Biochemist: Which surface of the target, an S23 ribosomal protein from the Parcubacteria group, does this 93-residue minibinder cover? Here are the sequences.

Target: MNYFTPTKAPSVLFKEKVTYTYWLKLYRKISKPERFGIGEKIDNLFLEVLELTHYGRYASLADKLPFLEQAILKIDRIKFFSEIAWENKLIITGQHAEFIEKLEEIGRELGGWKKGILNKNSHP

Starting binder: DLERKLAMYLKYAQFFLRMARRVARRAAGEPGGGEGDEDAAEDEAQLEQLILEREDLRDKKDPRERIAILLAQAEKFAKKAEAVLRRIERARQ

Structural biologist: A mostly helical patch. On the target, W86 and the stretch from I92 to A97 offer surface to pack against, bordered by positive K29 and negative E83, E98, E101 and E104. All structures and outcomes here are a model's predictions, plausible but untested by experiment.

Biochemist: Each round mutates the template, the best binder so far. We begin with F to L at position 15 and K to R at position 76. Binder F15 rests on target T93 and G94, and K76 pairs with target E101. What happens?

Structural biologist: The variant comes out far behind in the prediction, with no reliable placement on the target. Arginine keeps the charge, so I suspect the lost ring, though either mutation could be responsible.

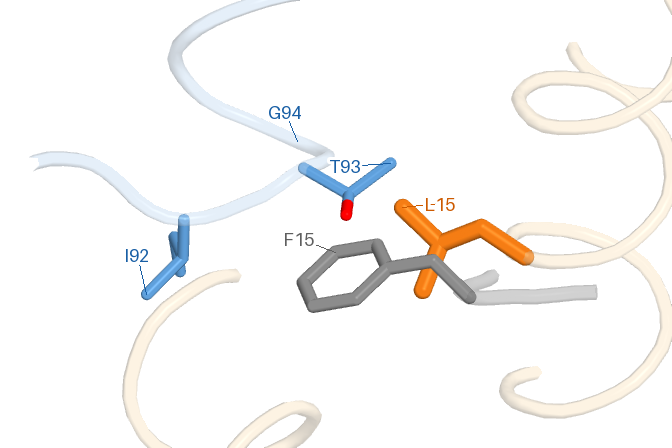
F to L at position 15 near target I92, T93 and G94, with the old side chain gray, the new one orange and target residues blue. Only one of the repeated predictions is pictured each time, with dashes for its possible hydrogen bonds; the text goes by what most predictions agree on, which may be fewer bonds.

Biochemist: Next, Y to Q at position 12 and F to N at position 77. The tyrosine touches target W86, T93, H96 and A97; the phenylalanine, target A97 and E101.

Structural biologist: Predicted affinity decreases sharply, and the model cannot settle on a pose. Two polar amides probably cover far less of the target than two rings.

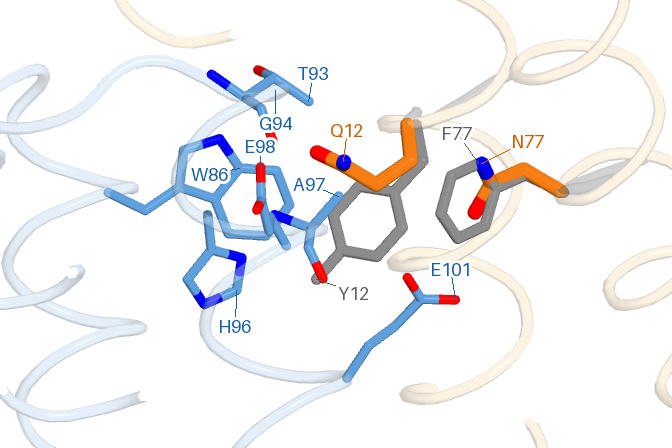
Y to Q at position 12 and F to N at position 77, overlaid on the template's pose near target W86, H96, A97 and E101.

Biochemist: What about F to S at position 15, over target T93 and G94, with E to V at position 53? That glutamate forms a salt bridge with target K29 and a hydrogen bond with target Q95.

Structural biologist: It is less likely to bind, by the model, and its position is uncertain. Serine offers little packing and valine no charge, so both may cost something.

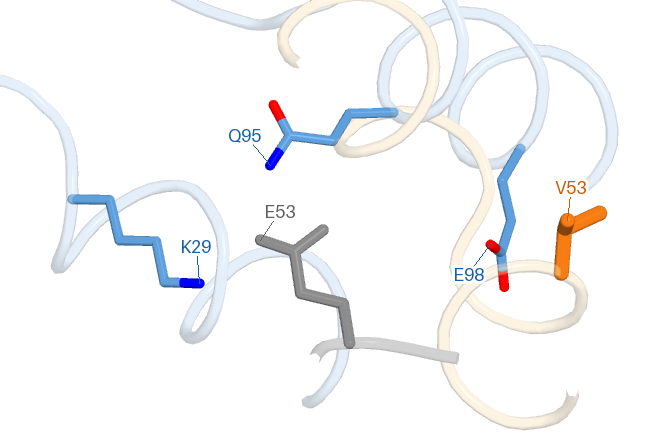
E to V at position 53, overlaid on the template's pose near target K29, Q95 and E98.

Biochemist: And Y to W at position 9, which grazes target E104, plus F to A at position 16, which lies against target G94?

Structural biologist: That falls far behind in the prediction, without a dependable pose. Alanine may leave a hollow, or tryptophan may crowd the edge.

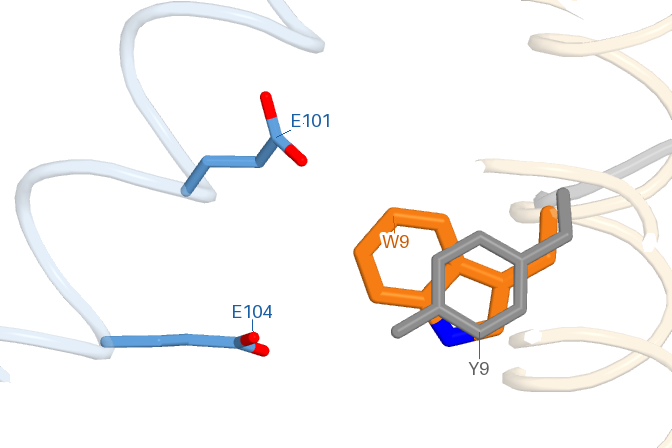
Y to W at position 9 near target E101 and E104.

Biochemist: Now Y to F at position 12 and Q to H at position 46. The tyrosine hydrogen-bonds to target H96, and the glutamine leans on target I92.

Structural biologist: This comes out ahead in the prediction and becomes the template. Binder F12 gives up the hydrogen bond, keeps the packing and adds target I100, while H46 stays on target I92. A plain ring may suit that largely nonpolar spot, though histidine could share the credit.

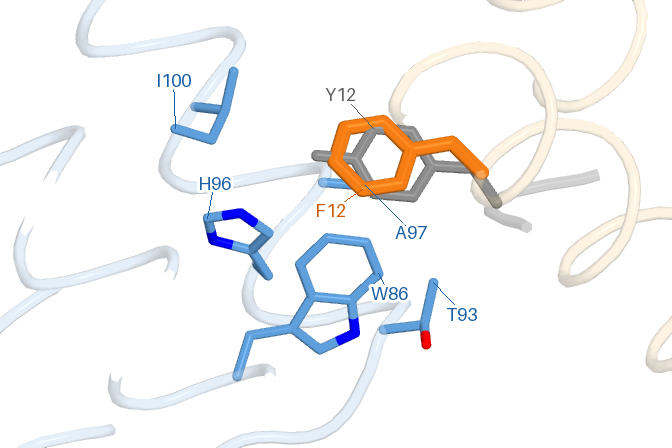
Y to F at position 12 among target W86, T93, H96, A97 and I100.

Biochemist: Then M to A at position 19, E to D at position 42 and Q to E at position 73. Only the glutamine reaches the target, brushing E101.

Structural biologist: Predicted affinity decreases. None of the new residues holds a steady contact, and binder R54 loses a salt bridge to target E98. The added negative charge near target E101 may be unwelcome.

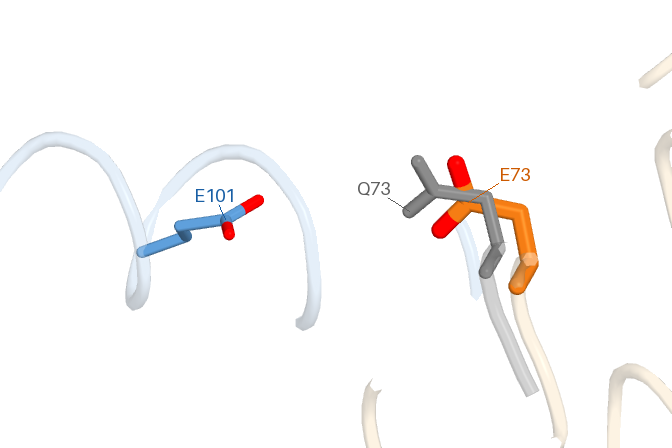
Q to E at position 73 near target E101.

Biochemist: How about F to K at position 15 and K to L at position 76? These sit on target T93 and G94, and on target E101, respectively.

Structural biologist: By the model it is much less likely to bind, and no clear pose emerges. Putting charge on a packing site while removing it from a salt bridge plausibly hurts twice.

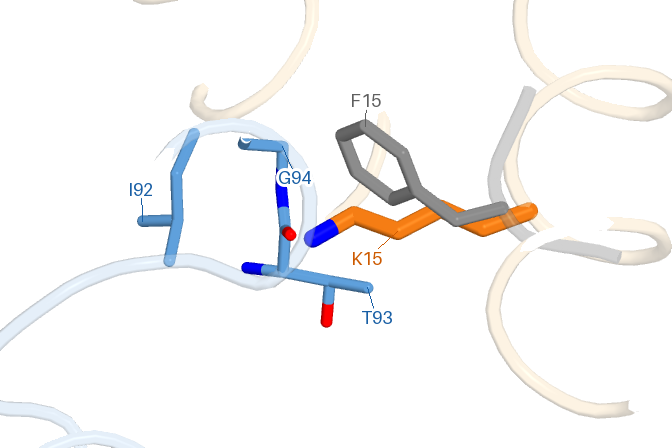
F to K at position 15, overlaid on the template's pose near target I92, T93 and G94.

Biochemist: Take M to L at position 8, which touches target W86 and I100, and E to I at position 53, the partner of target K29 and Q95.

Structural biologist: It comes out about level in the prediction, so the template stays. Binder L8 keeps only target W86, while I53 packs against target Y22, K25 and L26. That new packing may offset the lost polar bonds.

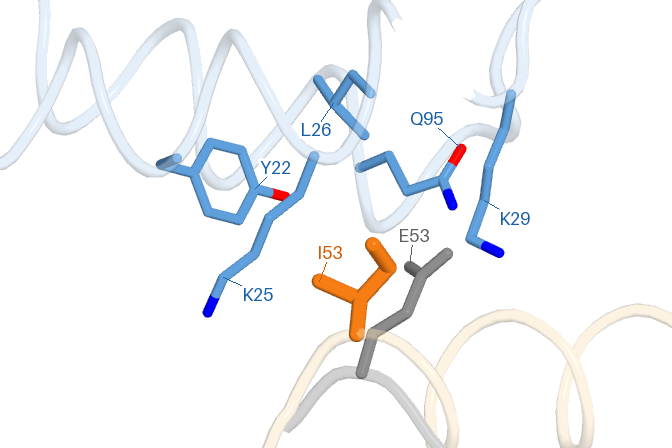
E to I at position 53 near target Y22, K25, L26, K29 and Q95.

Biochemist: What of L to I at position 50, only just touching target G94, with E to K at position 53, paired with target K29?

Structural biologist: Predicted affinity decreases steeply, and the arrangement is unresolved. A lysine facing target K29 would turn attraction into repulsion, the likelier cause.

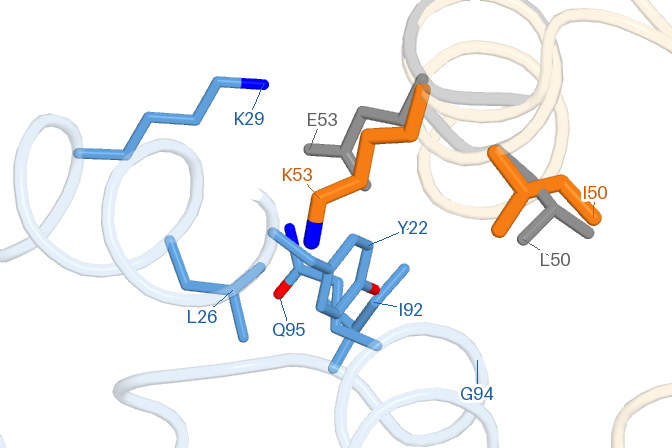
E to K at position 53 and L to I at position 50, overlaid on the template's pose near target K29, G94 and Q95.

Biochemist: Next come F to N at position 15, on target T93 and G94, and H to I at position 46, on target I92.

Structural biologist: They land far behind in the prediction, with no trustworthy pose. Glycine lacks a side chain, so target G94 probably leaves a flat surface that a ring covers better than asparagine. Isoleucine's share is unclear.

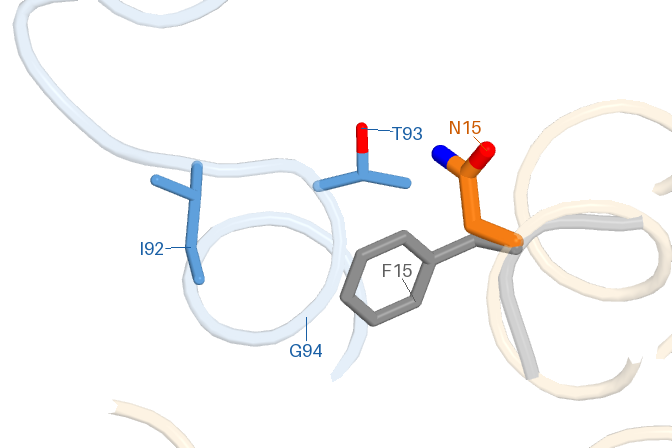
F to N at position 15, overlaid on the template's pose near target I92, T93 and G94.

Biochemist: And F to H at position 12 with K to S at position 76? The ring spans target W86 to I100, and the lysine bridges to target E101.

Structural biologist: This one is less likely to bind, by the model. Binder H12 hydrogen-bonds to target H96 but misses I100, and S76 makes only a hydrogen bond to target E101. Binder contacts with target I92 and E98 also go. New ones elsewhere apparently fail to compensate.

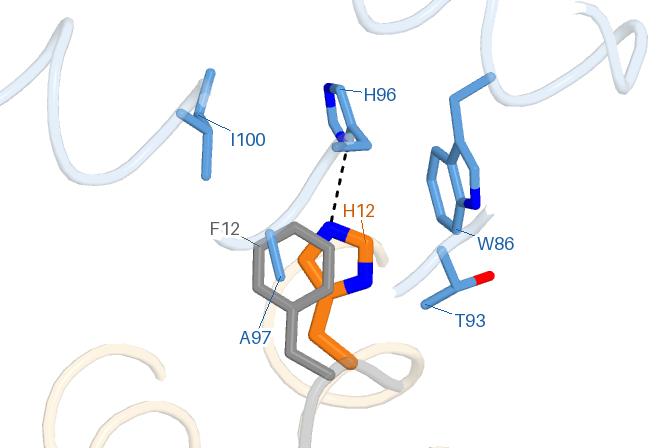
F to H at position 12 among target W86, T93, H96, A97 and I100.

Biochemist: Now F to Y at position 16, Q to V at position 49 and D to E at position 59. In this template the first touches target A97, the second target I92, and the third nothing steadily.

Structural biologist: Predicted affinity increases, and all three carry forward. Binder V49 packs on target I92, Y16 only skims target G94 and A97, and E59 stays clear. Valine is a natural nonpolar partner for isoleucine, but its effect isn't isolated.

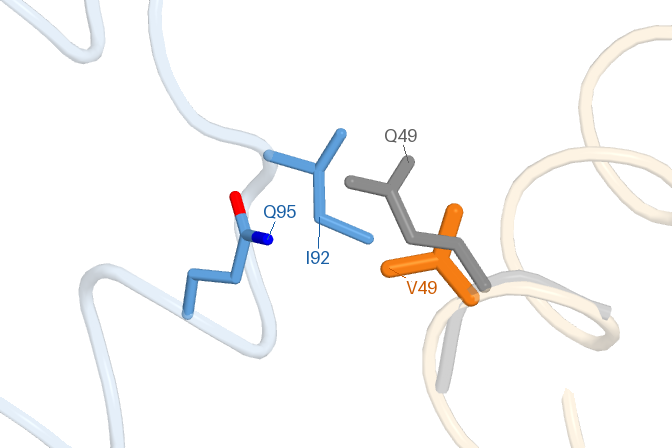
Q to V at position 49 near target I92 and Q95.

Biochemist: Consider F to L at position 12, Q to K at position 73 and K to D at position 80. The ring sits among target W86, T93, H96, A97 and I100, the glutamine grazes target E101, and the lysine is near target R108.

Structural biologist: The prediction puts it far behind. Binder L12 retains only target H96 and A97. Binder K73 gains a salt bridge to target E101, but D80 meets like charge at target E104. Lost packing and that repulsion probably outweigh the gain.

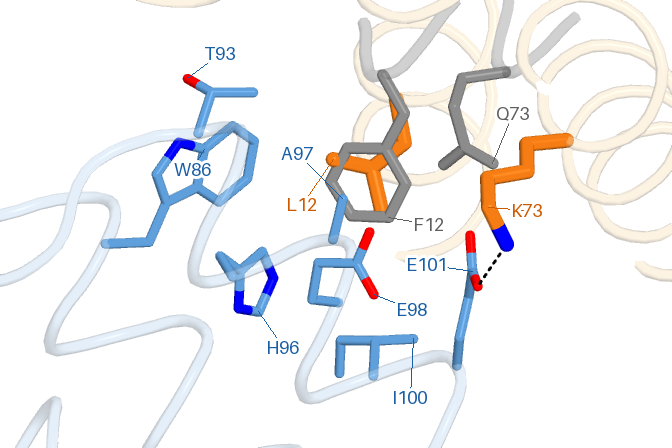
F to L at position 12 and Q to K at position 73 near target W86, H96, A97 and E101.

Biochemist: What about F to I at position 12, in that same site, with L to E at position 50 and R to Q at position 54? The leucine skims target G94; the arginine pairs with target E98.

Structural biologist: It is much less likely to bind, by the model. Binder I12 reaches only target W86, Q54 loses the salt bridge, and F15 and V49 shed contacts. Binder E50 hydrogen-bonds to the backbone of target T93 and G94, seemingly too little in return.

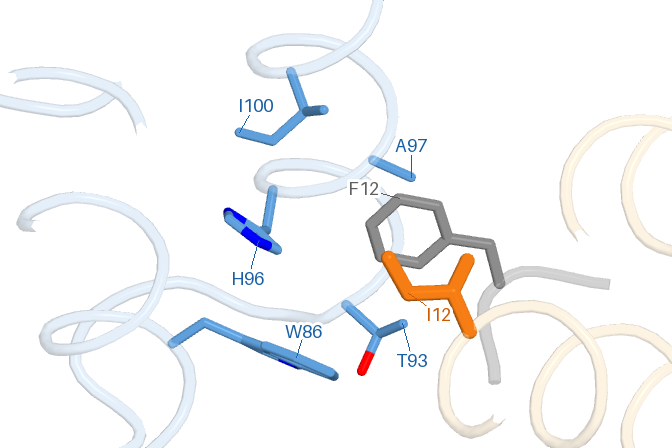
F to I at position 12 near target W86, T93, H96, A97 and I100.

Biochemist: Then M to Q at position 8, F to L at position 12 and F to Q at position 77. The first two both touch target W86 and I100, and the third target A97.

Structural biologist: Predicted affinity decreases greatly, and the model finds no convincing pose. Thinning three nonpolar contacts together likely leaves too little to seat the binder.

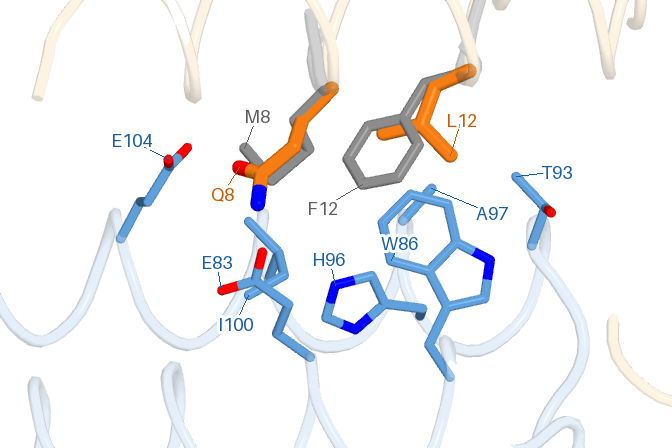
F to L at position 12 and M to Q at position 8, overlaid on the template's pose near target W86, H96 and I100.

Biochemist: And R to K at position 4, M to F at position 8 and H to V at position 46? Their target partners are E83, then W86 and I100, then I92.

Structural biologist: Far behind in the prediction, with the placement in doubt. A rigid ring might not fit where methionine bends, but no contacts are available to assign the cause.

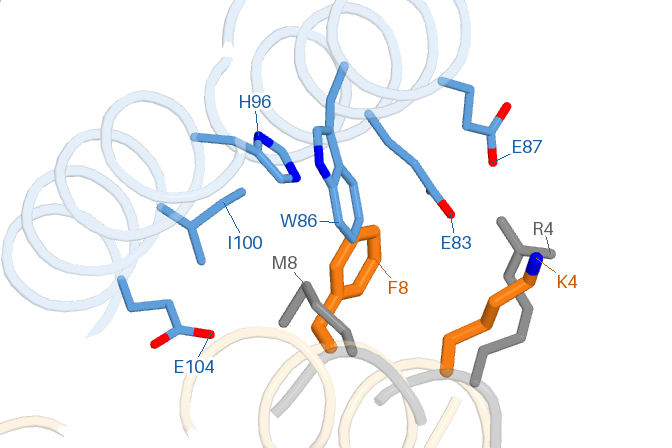
M to F at position 8 and R to K at position 4, overlaid on the template's pose near target E83, W86 and I100.

Biochemist: Next, F to L at position 12, F to L at position 15 and F to P at position 77. Together these rings cover target W86, T93, G94, H96, A97 and I100.

Structural biologist: Binding is far less likely, by the model, and no pose is secure. Leucines presumably underfill those sites, and proline may distort the binder's fourth helix.

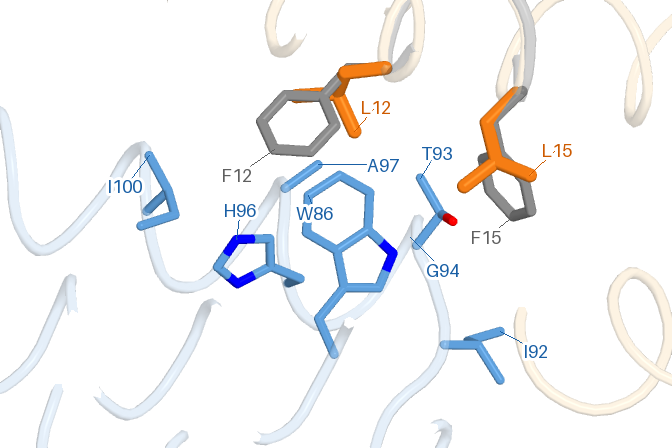
F to L at positions 12 and 15, overlaid on the template's pose near target W86, T93, G94 and A97.

Biochemist: What about F to Y at position 15, over target T93 and G94, with E to K at position 53, bonded to target K29 and Q95?

Structural biologist: Predicted affinity decreases heavily. Binder Y15 keeps the packing and adds a hydrogen bond to the backbone of target G94, whereas K53 loses the salt bridge and hardly reaches target Q95. That points to the charge reversal, without clearing tyrosine.

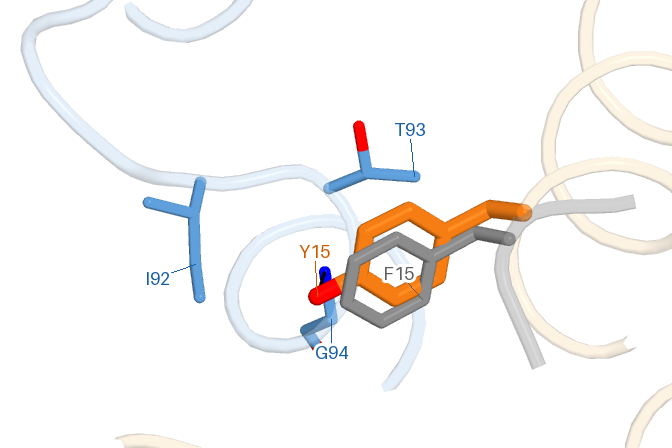
F to Y at position 15 near target I92, T93 and G94.

Biochemist: And L to R at position 17 with L to E at position 52? Neither leucine has a steady target contact.

Structural biologist: The pair comes out ahead in the prediction and is kept. Binder R17 makes no lasting contact, but E52 joins E53 in pairing with target K29. That extra salt bridge is the likeliest reason.

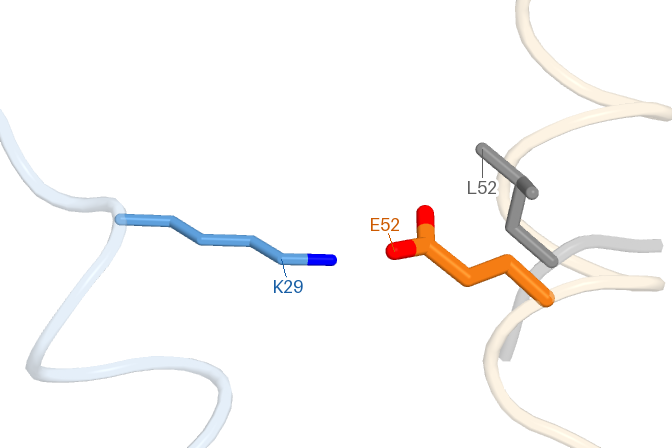
L to E at position 52 near target K29.

Biochemist: Which design is best overall?

Structural biologist: That one, far ahead of the start in the prediction and with a confidently modelled interface. Its sequence is: DLERKLAMYLKFAQFYRRMARRVARRAAGEPGGGEGDEDAAEDEAHLEVLIEEREDLREKKDPRERIAILLAQAEKFAKKAEAVLRRIERARQ

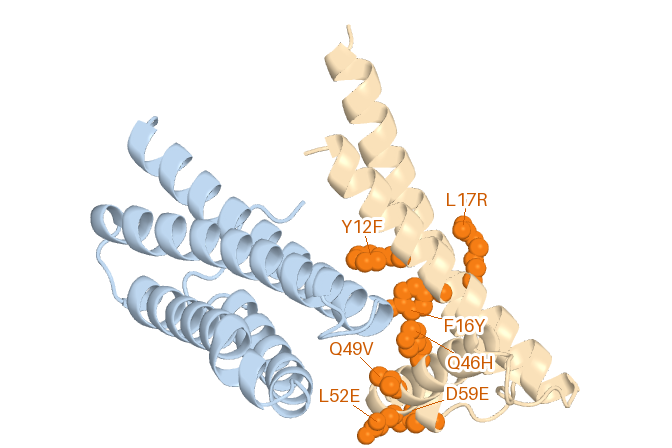
The final complex, with the target pale blue, the binder pale orange and side chains that differ from the start as orange spheres.

Biochemist: So what does this target want from a binder?

Structural biologist: The predictions favor an aromatic center: binder F12 against target W86, T93, H96, A97 and I100, F15 over target T93 and G94, and Y16 and F77 on target A97. Beside them, binder M8 and K11 pack on target W86, and H46 and V49 on target I92. Around the rim they favor complementary charges: binder E52 and E53 for target K29, R54 for target E98, K76 for target E101 and K80 for target E104, although isoleucine at 53 seems tolerable. With the caution that mutations always came in groups, they argue against giving up the rings at binder positions 12, 15, 16 and 77, placing lysine at 53, or adding acids opposite the target's glutamates.